The target was a four helix bundle protein from Archaea.

Target sequence: MQDFKKLKVWQESRELVKEIYKITEKFPMNEQYGITSQMRRAVTSISANIAEGCGKATQKEFRRFLVIANGSNKEVENFLIISNDLGYVNGVQLGEISQRYEKIGKMLTSLIKKLR

Starting nanobody, numbered sequentially along the chain: QVQLVESGGGLVQAGGSLRLSCAASRSISNPFSDGWYRQAPGKQRELVADINRRGIIKYADSVKGRFTIARDNAKNTAYLQMNSLKPEDTAVYYCNALVRLGRIQNLWGQGTQVTVSS

Predicted starting complex, target first:
Amino acid sequence: MQDFKKLKVWQESRELVKEIYKITEKFPMNEQYGITSQMRRAVTSISANIAEGCGKATQKEFRRFLVIANGSNKEVENFLIISNDLGYVNGVQLGEISQRYEKIGKMLTSLIKKLR
Amino acid sequence: QVQLVESGGGLVQAGGSLRLSCAASRSISNPFSDGWYRQAPGKQRELVADINRRGIIKYADSVKGRFTIARDNAKNTAYLQMNSLKPEDTAVYYCNALVRLGRIQNLWGQGTQVTVSS
Repeated sequence: MQDFKKLKVWQESRELVKEIYKITEKFPMNEQYGITSQMRRAVTSISANIAEGCGKATQKEFRRFLVIANGSNKEVENFLIISNDLGYVNGVQLGEISQRYEKIGKMLTSLIKKLR
Repeated sequence: QVQLVESGGGLVQAGGSLRLSCAASRSISNPFSDGWYRQAPGKQRELVADINRRGIIKYADSVKGRFTIARDNAKNTAYLQMNSLKPEDTAVYYCNALVRLGRIQNLWGQGTQVTVSS
């Protein structure tokens, strides 16, 4: 539990970061400080909060950081759906990435429930 | 248990036209997008056209101005009108829909062959 690199949810969040950075490379330049920036902040917050939670002394604090990570995972879902609405992300791209953030969400929810 | 079924493929001479249809076996309310992809032998599947639920359309550069995507929501059917066909357009064409069926997922048809002869 204390080594975040061994957590599957962290490993999946690492892959989601790579996917988001790749897909946002093609967003219009006028989004550089708009949705591109917001998506990259949100997705990196998932892995960062999982890792930070693993460094805490108590399971209560670990759980608190996992809740924050789960919120960031929902932000990523929100921004991807909006990006599809705006035409920056097509349906296949959204569908493929959604498999990963939904898997992360299920893992976080399960782990949070176990740490109550 | 929703299936996408393509129709309208076939053999056509260069400069000709075809209209592909993609029908869902059951009603799909509020799909995120509908699209067409194609795959020629030995090549990777590539985007041809995509239309999202807001009506924003994207075309591959190679088909822009020649192909038109449309959706008929009443019939749960997406169409690809292909005009000024070239031999390079020869491929298996697949329709795609992004839907929520418990989760967000892509549905794919089985493909229809389009062959453009010189």

All structures and effects on binding described here were computed, not measured.

## Mutant 1: R53W

R53W replaced a charged CDR2 arginine with a bulky aromatic residue. The starting nanobody, which served as the working design, could not be placed reliably on the target, so R53 had no known partners. The substitution was predicted to impair binding and was dropped. The mutant's placement was also uncertain, leaving no contacts to explain the result.

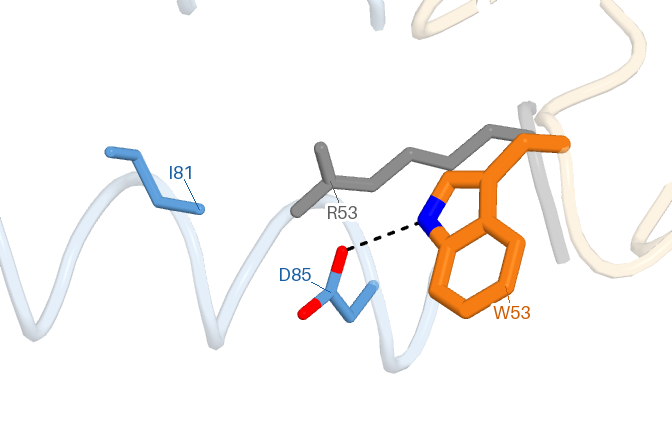
R53W near target I81 and D85, with the old side chain gray, the new one orange and target residues blue. The close-ups each come from a single predicted structure, whose polar contacts are dashed; the text goes by what most predictions agree on, which may be fewer bonds.

## Mutant 2: N106F

In CDR3, N106F exchanged a small amide, with no assignable contacts, for a phenyl ring. Binding was predicted to weaken. The extra hydrophobic surface produced no settled binding mode, and N106 stayed.

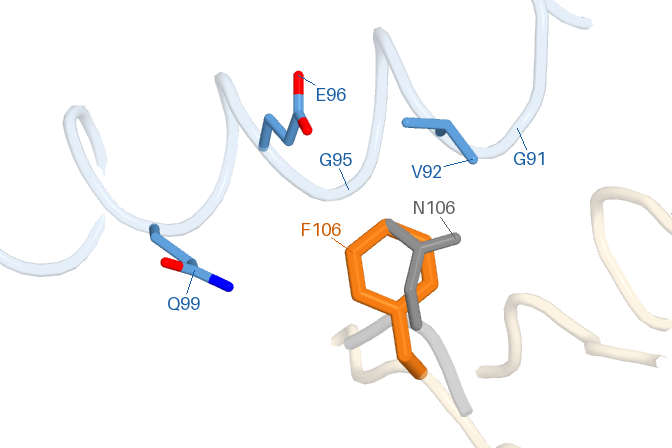
N106F beside target G91, V92, G95, E96 and Q99.

## Mutant 3: L98F

L98F enlarged a hydrophobic CDR3 residue whose partners were likewise unknown. This was predicted to impair binding, so leucine was retained. With neither version docked convincingly, the cause remained open.

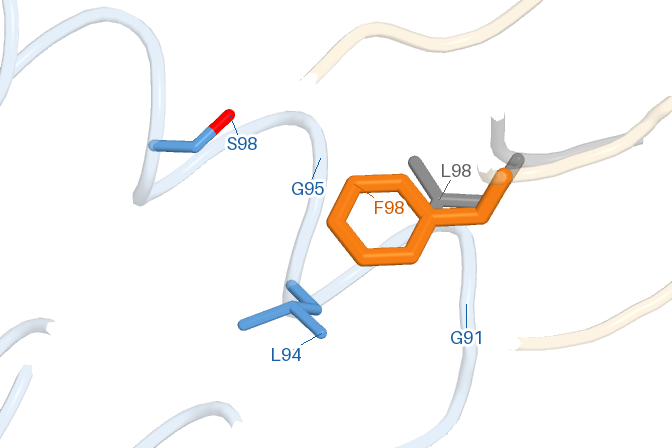
L98F with target G91, L94, G95 and S98.

## Mutant 4: N52P, L98Y, I104Y

This mutant put proline into CDR2 and two tyrosines into CDR3, all at positions without established contacts. Together the substitutions were predicted to weaken binding, and none was kept. Proline restricts the backbone and tyrosine needs room, but no dependable complex emerged to show whether either mattered.

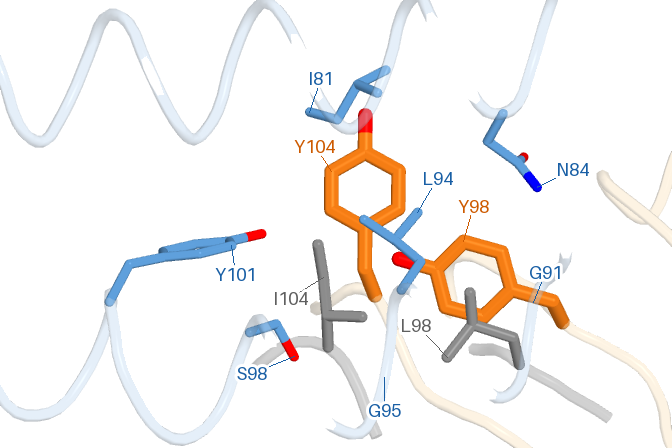
L98Y and I104Y near target I81, G91, L94, S98 and Y101.

## Mutant 5: D50Y, L98M

D50Y removed a negative charge from CDR2, while L98M made the CDR3 side chain longer and more flexible. Neither original residue had a known partner. The pair was predicted to impair binding and was discarded, again without a structure firm enough to interpret.

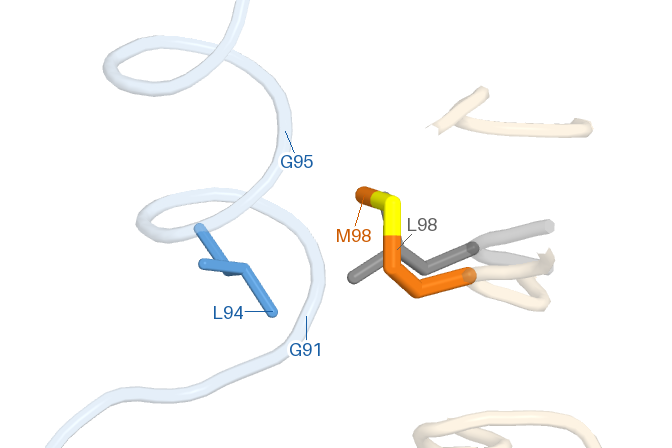
L98M alongside target G91, L94 and G95.

## Mutant 6: N106L

N106L replaced the CDR3 asparagine, still without defined contacts, with a nonpolar residue of similar size. It was predicted to strengthen binding greatly, and the mutant became the working design.

The nanobody now had a credible position on the target, with its L106 resting against target V92. Leucine probably supplied a compact hydrophobic match for valine, whereas the larger phenylalanine had not helped.

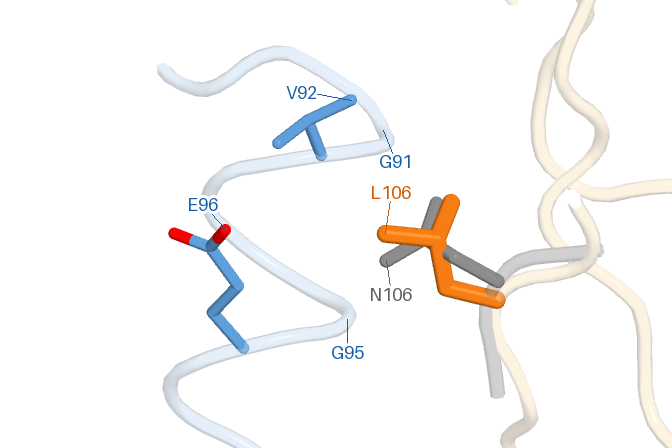
N106L next to target G91, V92, G95 and E96.

## Mutant 7: R54Y, L98A

R54Y changed a CDR2 residue lying against target D85, and L98A shortened a CDR3 residue touching target G91 and L94. The combination was predicted to improve binding, and both substitutions entered the working design.

Y54 still lay against D85, while A98 touched only G91. Binder F32 gained contact with target L94, binder D50 hydrogen-bonded to the G91 backbone, and binder N96 reached V92. Binder I56 and I104 lost target G87 and I81, respectively. Glycine lets a partner come close to a helix, so alanine may have allowed a snugger fit, although its effect could not be separated from that of Y54.

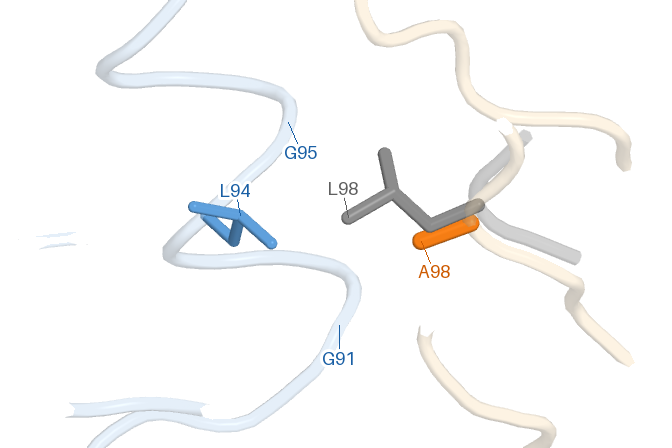
L98A facing target G91, L94 and G95.

## Mutant 8: S33N, D50N, I104K

S33N altered a CDR1 residue that only grazed target N84, N90 and G91. D50N neutralized the aspartate that touched N90 and bonded to the G91 backbone, and I104K put a charge where isoleucine met target L94 and S98. Binding was predicted to weaken sharply, and the mutant was rejected.

No reliable binding mode remained. Lysine may have been poorly suited to the nonpolar surface around L94, but either asparagine could also have contributed.

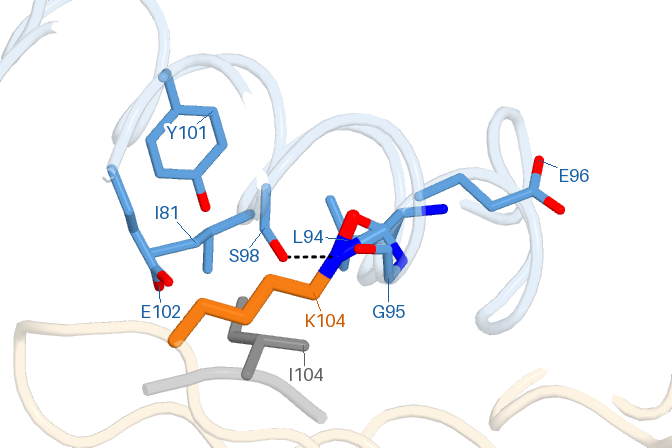
I104K among target I81, L94, S98, Y101 and E102.

## Mutant 9: S33N, I104V

Here S33N, at the lightly contacting CDR1 position, was paired with I104V, which trimmed one carbon from the residue against target L94 and S98. The pair was predicted to leave binding about the same and was not adopted.

N33 hydrogen-bonded to target N84 and pressed against G91, and V104 kept both partners. However, binder Y37 lost its bond to target N90, and binder N96 lost V92, so gains and losses may have cancelled. The tolerance of N33 here pointed to D50N or I104K as the likelier problem in mutant 8.

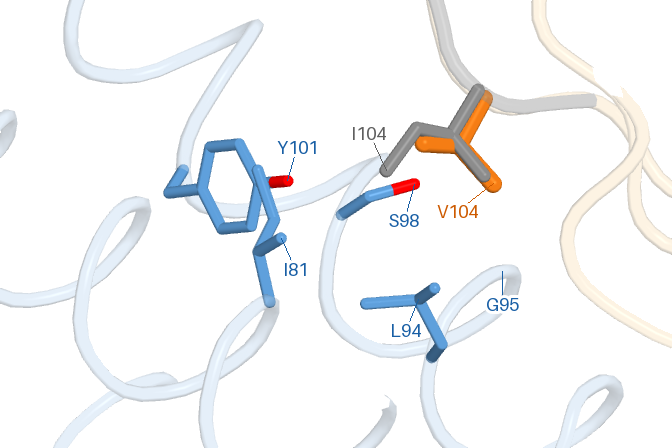
I104V near target I81, L94, G95, S98 and Y101.

## Mutant 10: S33A, R103S, L106N

S33A removed the hydroxyl from the residue brushing target N84, N90 and G91. In CDR3, R103S shortened an arginine lying on target E102, and L106N restored asparagine where leucine touched V92 and G95. These substitutions were predicted to strengthen binding, and all three were carried forward.

A33 made only faint contact. S103 stayed against E102 and hydrogen-bonded to target Q99, while N106 touched V92 and bonded to its backbone. Binder I104 regained I81 and added a backbone bond to Q99, and binder I56 regained G87, though the Y37 bond to N90 disappeared. Short polar residues may have seated CDR3 better along the helix, but no single substitution could be credited. Leucine at 106 was evidently dispensable in this setting.

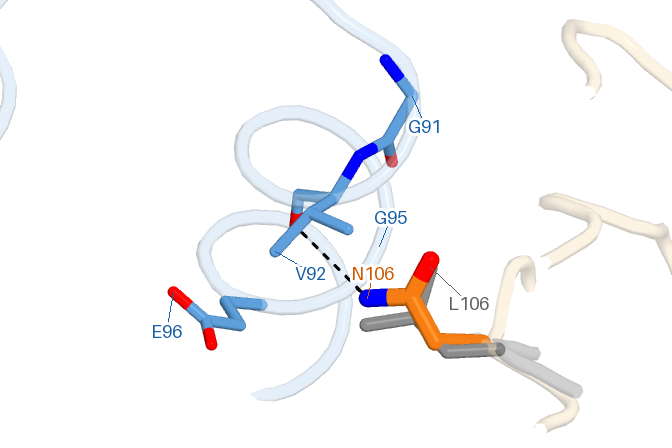
L106N beside target G91, V92, G95 and E96.

## Mutant 11: I104V, Q105Y

I104V shortened a residue that now touched target I81, L94 and S98, with a backbone bond to Q99. Q105Y enlarged its neighbor, which merely skimmed target G95 and Q99. A large loss of binding was predicted, so the working design stood.

V104 kept its other contacts but missed I81, and Y105 hardly engaged the target. Binder F32 also lost I81, and S103 lost its bond to Q99. Valine had been tolerated in mutant 9, when isoleucine was not reaching I81 anyway. It may have cost more now, or the tyrosine may have disturbed the loop.

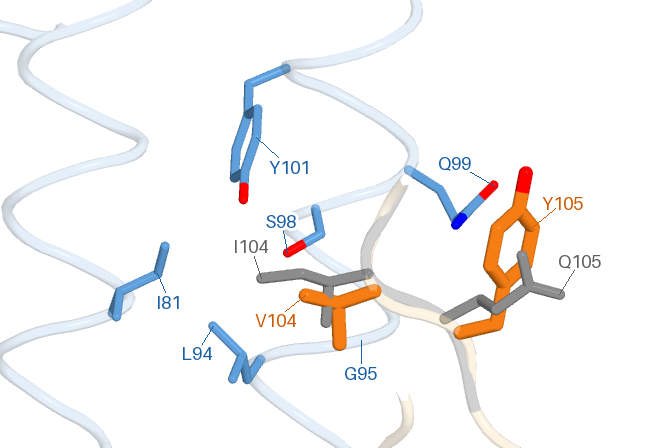
I104V and Q105Y with target I81, L94, G95, S98 and Q99.

## Mutant 12: Y54F, A98N, I104L

Y54F removed the hydroxyl from the ring against target D85, and A98N enlarged the residue on G91. I104L moved the branch point of the side chain touching target I81, L94 and S98. The set was predicted to impair binding severely and was abandoned.

F54 kept its contact, N98 bonded to the G91 backbone, L104 added a backbone bond to target S98, and binder Y37 bonded to N90 again. Yet L104 missed I81, and binder S103 released Q99. The new hydrogen bonds apparently did not compensate for a poorer fit, though the responsible substitution was unclear.

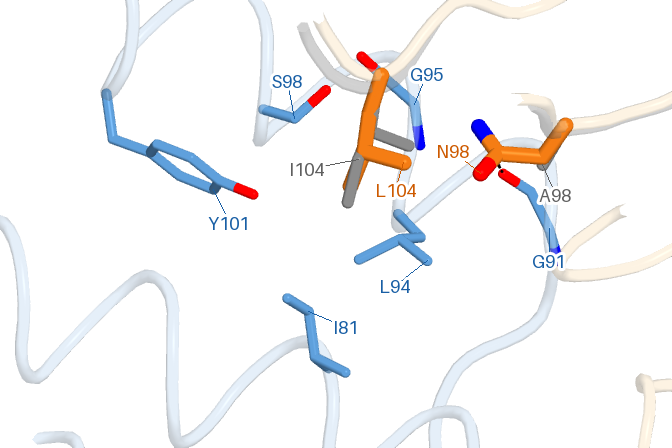
I104L and A98N near target I81, G91, L94, G95 and S98.

## Mutant 13: Y54R, N106Y

Y54R returned arginine to the position against target D85, while N106Y replaced the amide that touched V92 and bonded to its backbone. Predicted binding weakened greatly, and neither substitution was kept.

The mutant could no longer be docked with confidence. Arginine at 54 had been compatible with a defined complex in mutant 6, so suspicion fell mainly on Y106. Like phenylalanine before it, the ring may have been too large for this site.

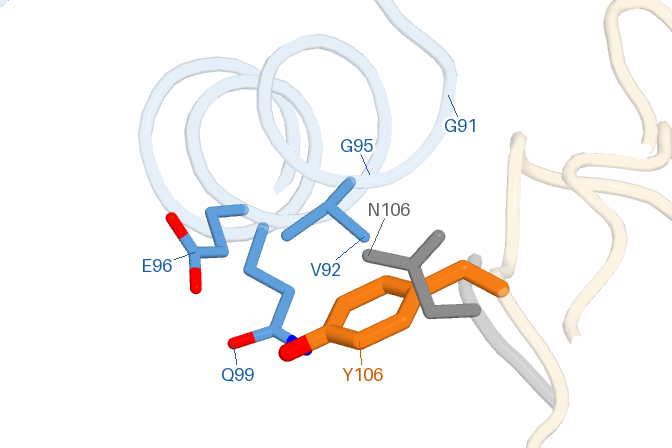
N106Y with target G91, V92, G95, E96 and Q99.

## Mutant 14: I104L, Q105E

I104L again reshaped the residue against target I81, L94 and S98, this time with Q105E, which added a charge at the position glancing off G95 and Q99. The substitutions were predicted to weaken binding and were set aside.

L104 missed I81 once more, E105 only brushed Q99, and binder S103 lost its bond to Q99. A new salt bridge between binder R100 and target E102 did not rescue the mutant. Both L104 mutants thus suggested that isoleucine's shape mattered as well as its hydrophobicity.

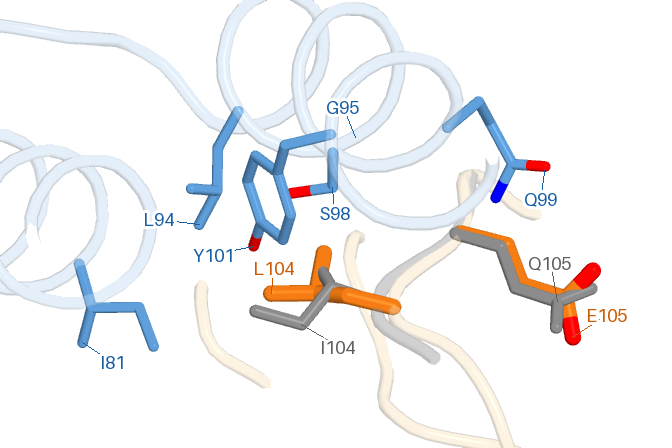
I104L and Q105E near target I81, L94, S98, Q99 and Y101.

## Mutant 15: G55D

G55D added an acidic side chain at a CDR2 position with no persistent target contact. Essentially no change in binding was predicted, and glycine was retained. The aspartate found no steady partner either, which probably explained why it was tolerated.

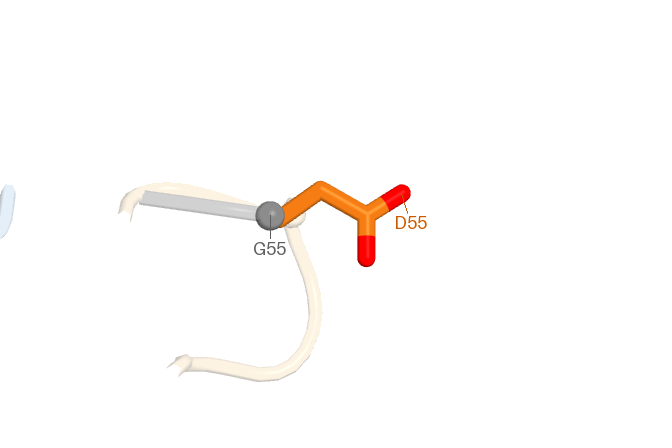
G55D, with no target residue close enough to be drawn.

## Mutant 16: F32V

F32V shrank the CDR1 residue whose ring lay against target I81 and L94. This single substitution was predicted to impair binding heavily, so F32 stayed.

V32 made only marginal contact with target N84 and L94. CDR3 was affected too: S103 lost its bond to Q99, and I104 stopped packing against target I81 and S98, instead touching G95 and bonding to S98 through its backbone. The ring therefore seemed both to cover the hydrophobic patch and to support CDR3 beside it.

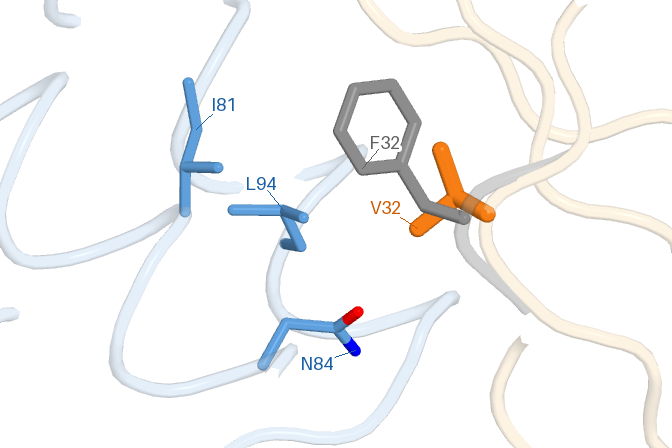
F32V facing target I81, N84 and L94.

## Mutant 17: N30E

N30E introduced a negative charge in CDR1, where asparagine had no lasting contact with the target. Binding was predicted to remain much as before, and the substitution was not taken up. E30 also stayed clear of the target, so its charge presumably had little to act on.

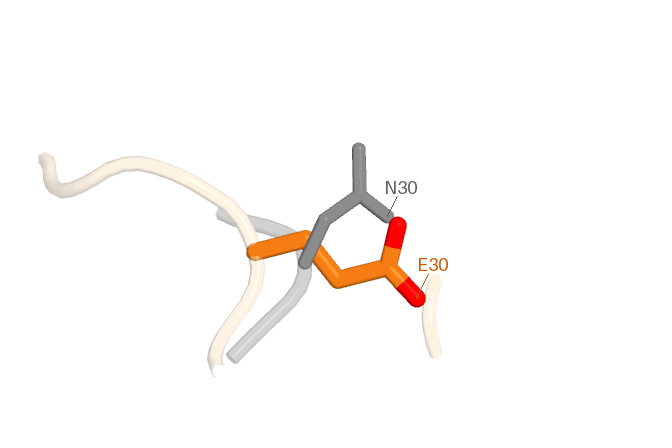
N30E, with no target residue near enough to appear.

## Mutant 18: A33N, I104S, N106L

A33N enlarged the residue grazing target N84 and G91. I104S put a small polar group in place of the side chain on target I81, L94 and S98, and N106L replaced the amide bonded to the V92 backbone. The trio was predicted to weaken binding markedly and was rejected.

N33 bonded to N84, and L106 touched V92 and G95. S104 formed hydrogen bonds with target E102 but lost all of isoleucine's contacts. Binder F32 lost I81, and binder S103 lost Q99 and E102. Since N33 and L106 had each been accommodated earlier, the missing hydrophobic side chain at 104 was the likeliest cause.

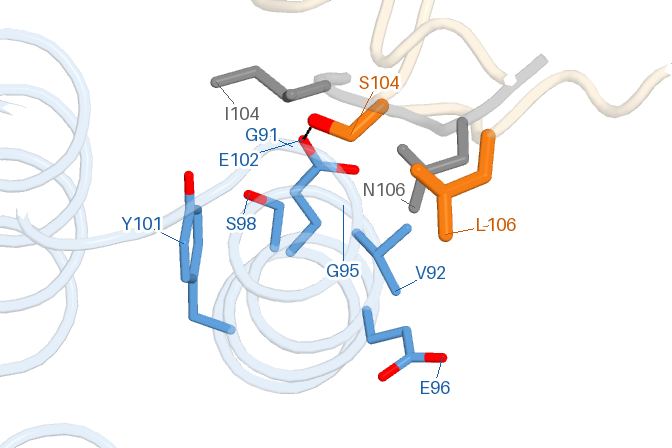
I104S and N106L with target V92, G95, S98, Y101 and E102.

## Mutant 19: R53P, I56F, I104P

R53P removed the arginine that formed a salt bridge with target D85, and I56F enlarged the residue on target L86 and G87. I104P replaced the residue that touched target I81, L94 and S98 and bonded to Q99 through its backbone. The three were predicted to impair binding drastically and were not kept.

No trustworthy complex remained. Proline can neither form a salt bridge nor donate a backbone hydrogen bond, so both CDR2 and CDR3 may have lost their hold.

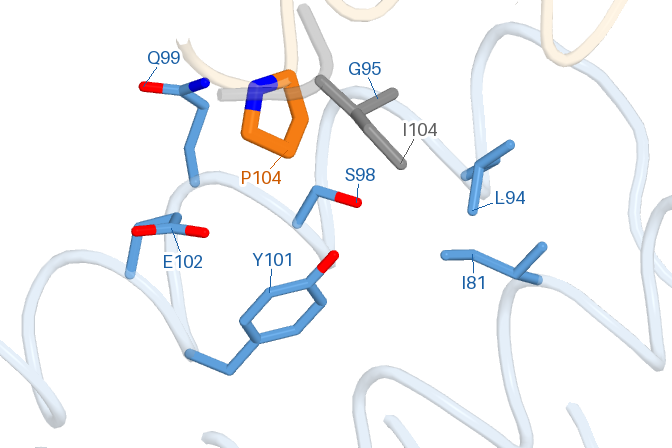
I104P laid onto the earlier design's pose, near target I81, L94, S98 and Q99.

## What the predictions favored

Mutant 10 was the best design overall, with a confidently modelled interface and far stronger predicted binding than the starting nanobody. It carried S33A, R54Y, L98A and R103S, with position 106 back at asparagine.

Final sequence: QVQLVESGGGLVQAGGSLRLSCAASRSISNPFADGWYRQAPGKQRELVADINRYGIIKYADSVKGRFTIARDNAKNTAYLQMNSLKPEDTAVYYCNAAVRLGSIQNLWGQGTQVTVSS

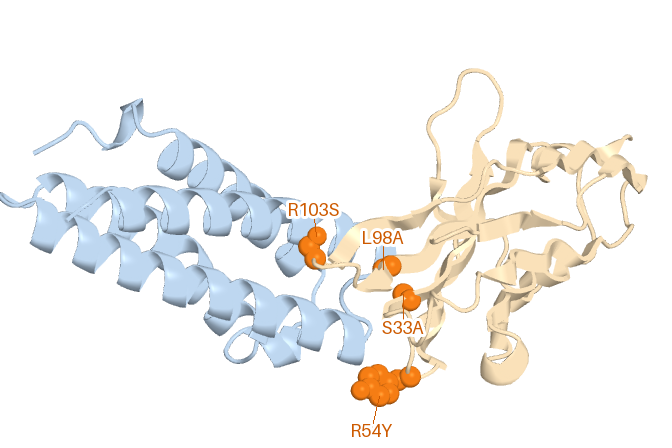
The final complex, with the target pale blue, the binder pale orange and side chains that differ from the start as orange spheres.

The predictions favored covering target I81 and L94 with a large hydrophobic residue at binder position 32 and isoleucine at 104. The evidence was most direct for F32, which was tested alone. Nearby, they favored small residues: alanine at 98 against target G91, and serine at 103 bonded to Q99. Target V92 was surrounded by binder Y37, N96, N106 and W108, and position 106 accepted a compact asparagine or leucine, depending on context.

Polar contacts completed the modelled interface. Binder R53 and R100 formed salt bridges with target D85 and E77, respectively, while binder D50 bonded to the G91 backbone and N52 to the backbone of N84 and D85. Binder Y54 lay against D85, and I56 against L86 and G87. These roles rested more on the structure than on isolated substitutions. Positions 30 and 55 tolerated acidic residues without benefit.

The predictions argued against shrinking F32, placing bulky residues at 98 or aromatic rings at 106, and making 104 polar, charged or proline. Extra hydrogen bonds did not make up the difference in mutants that lost hydrophobic contact with target I81.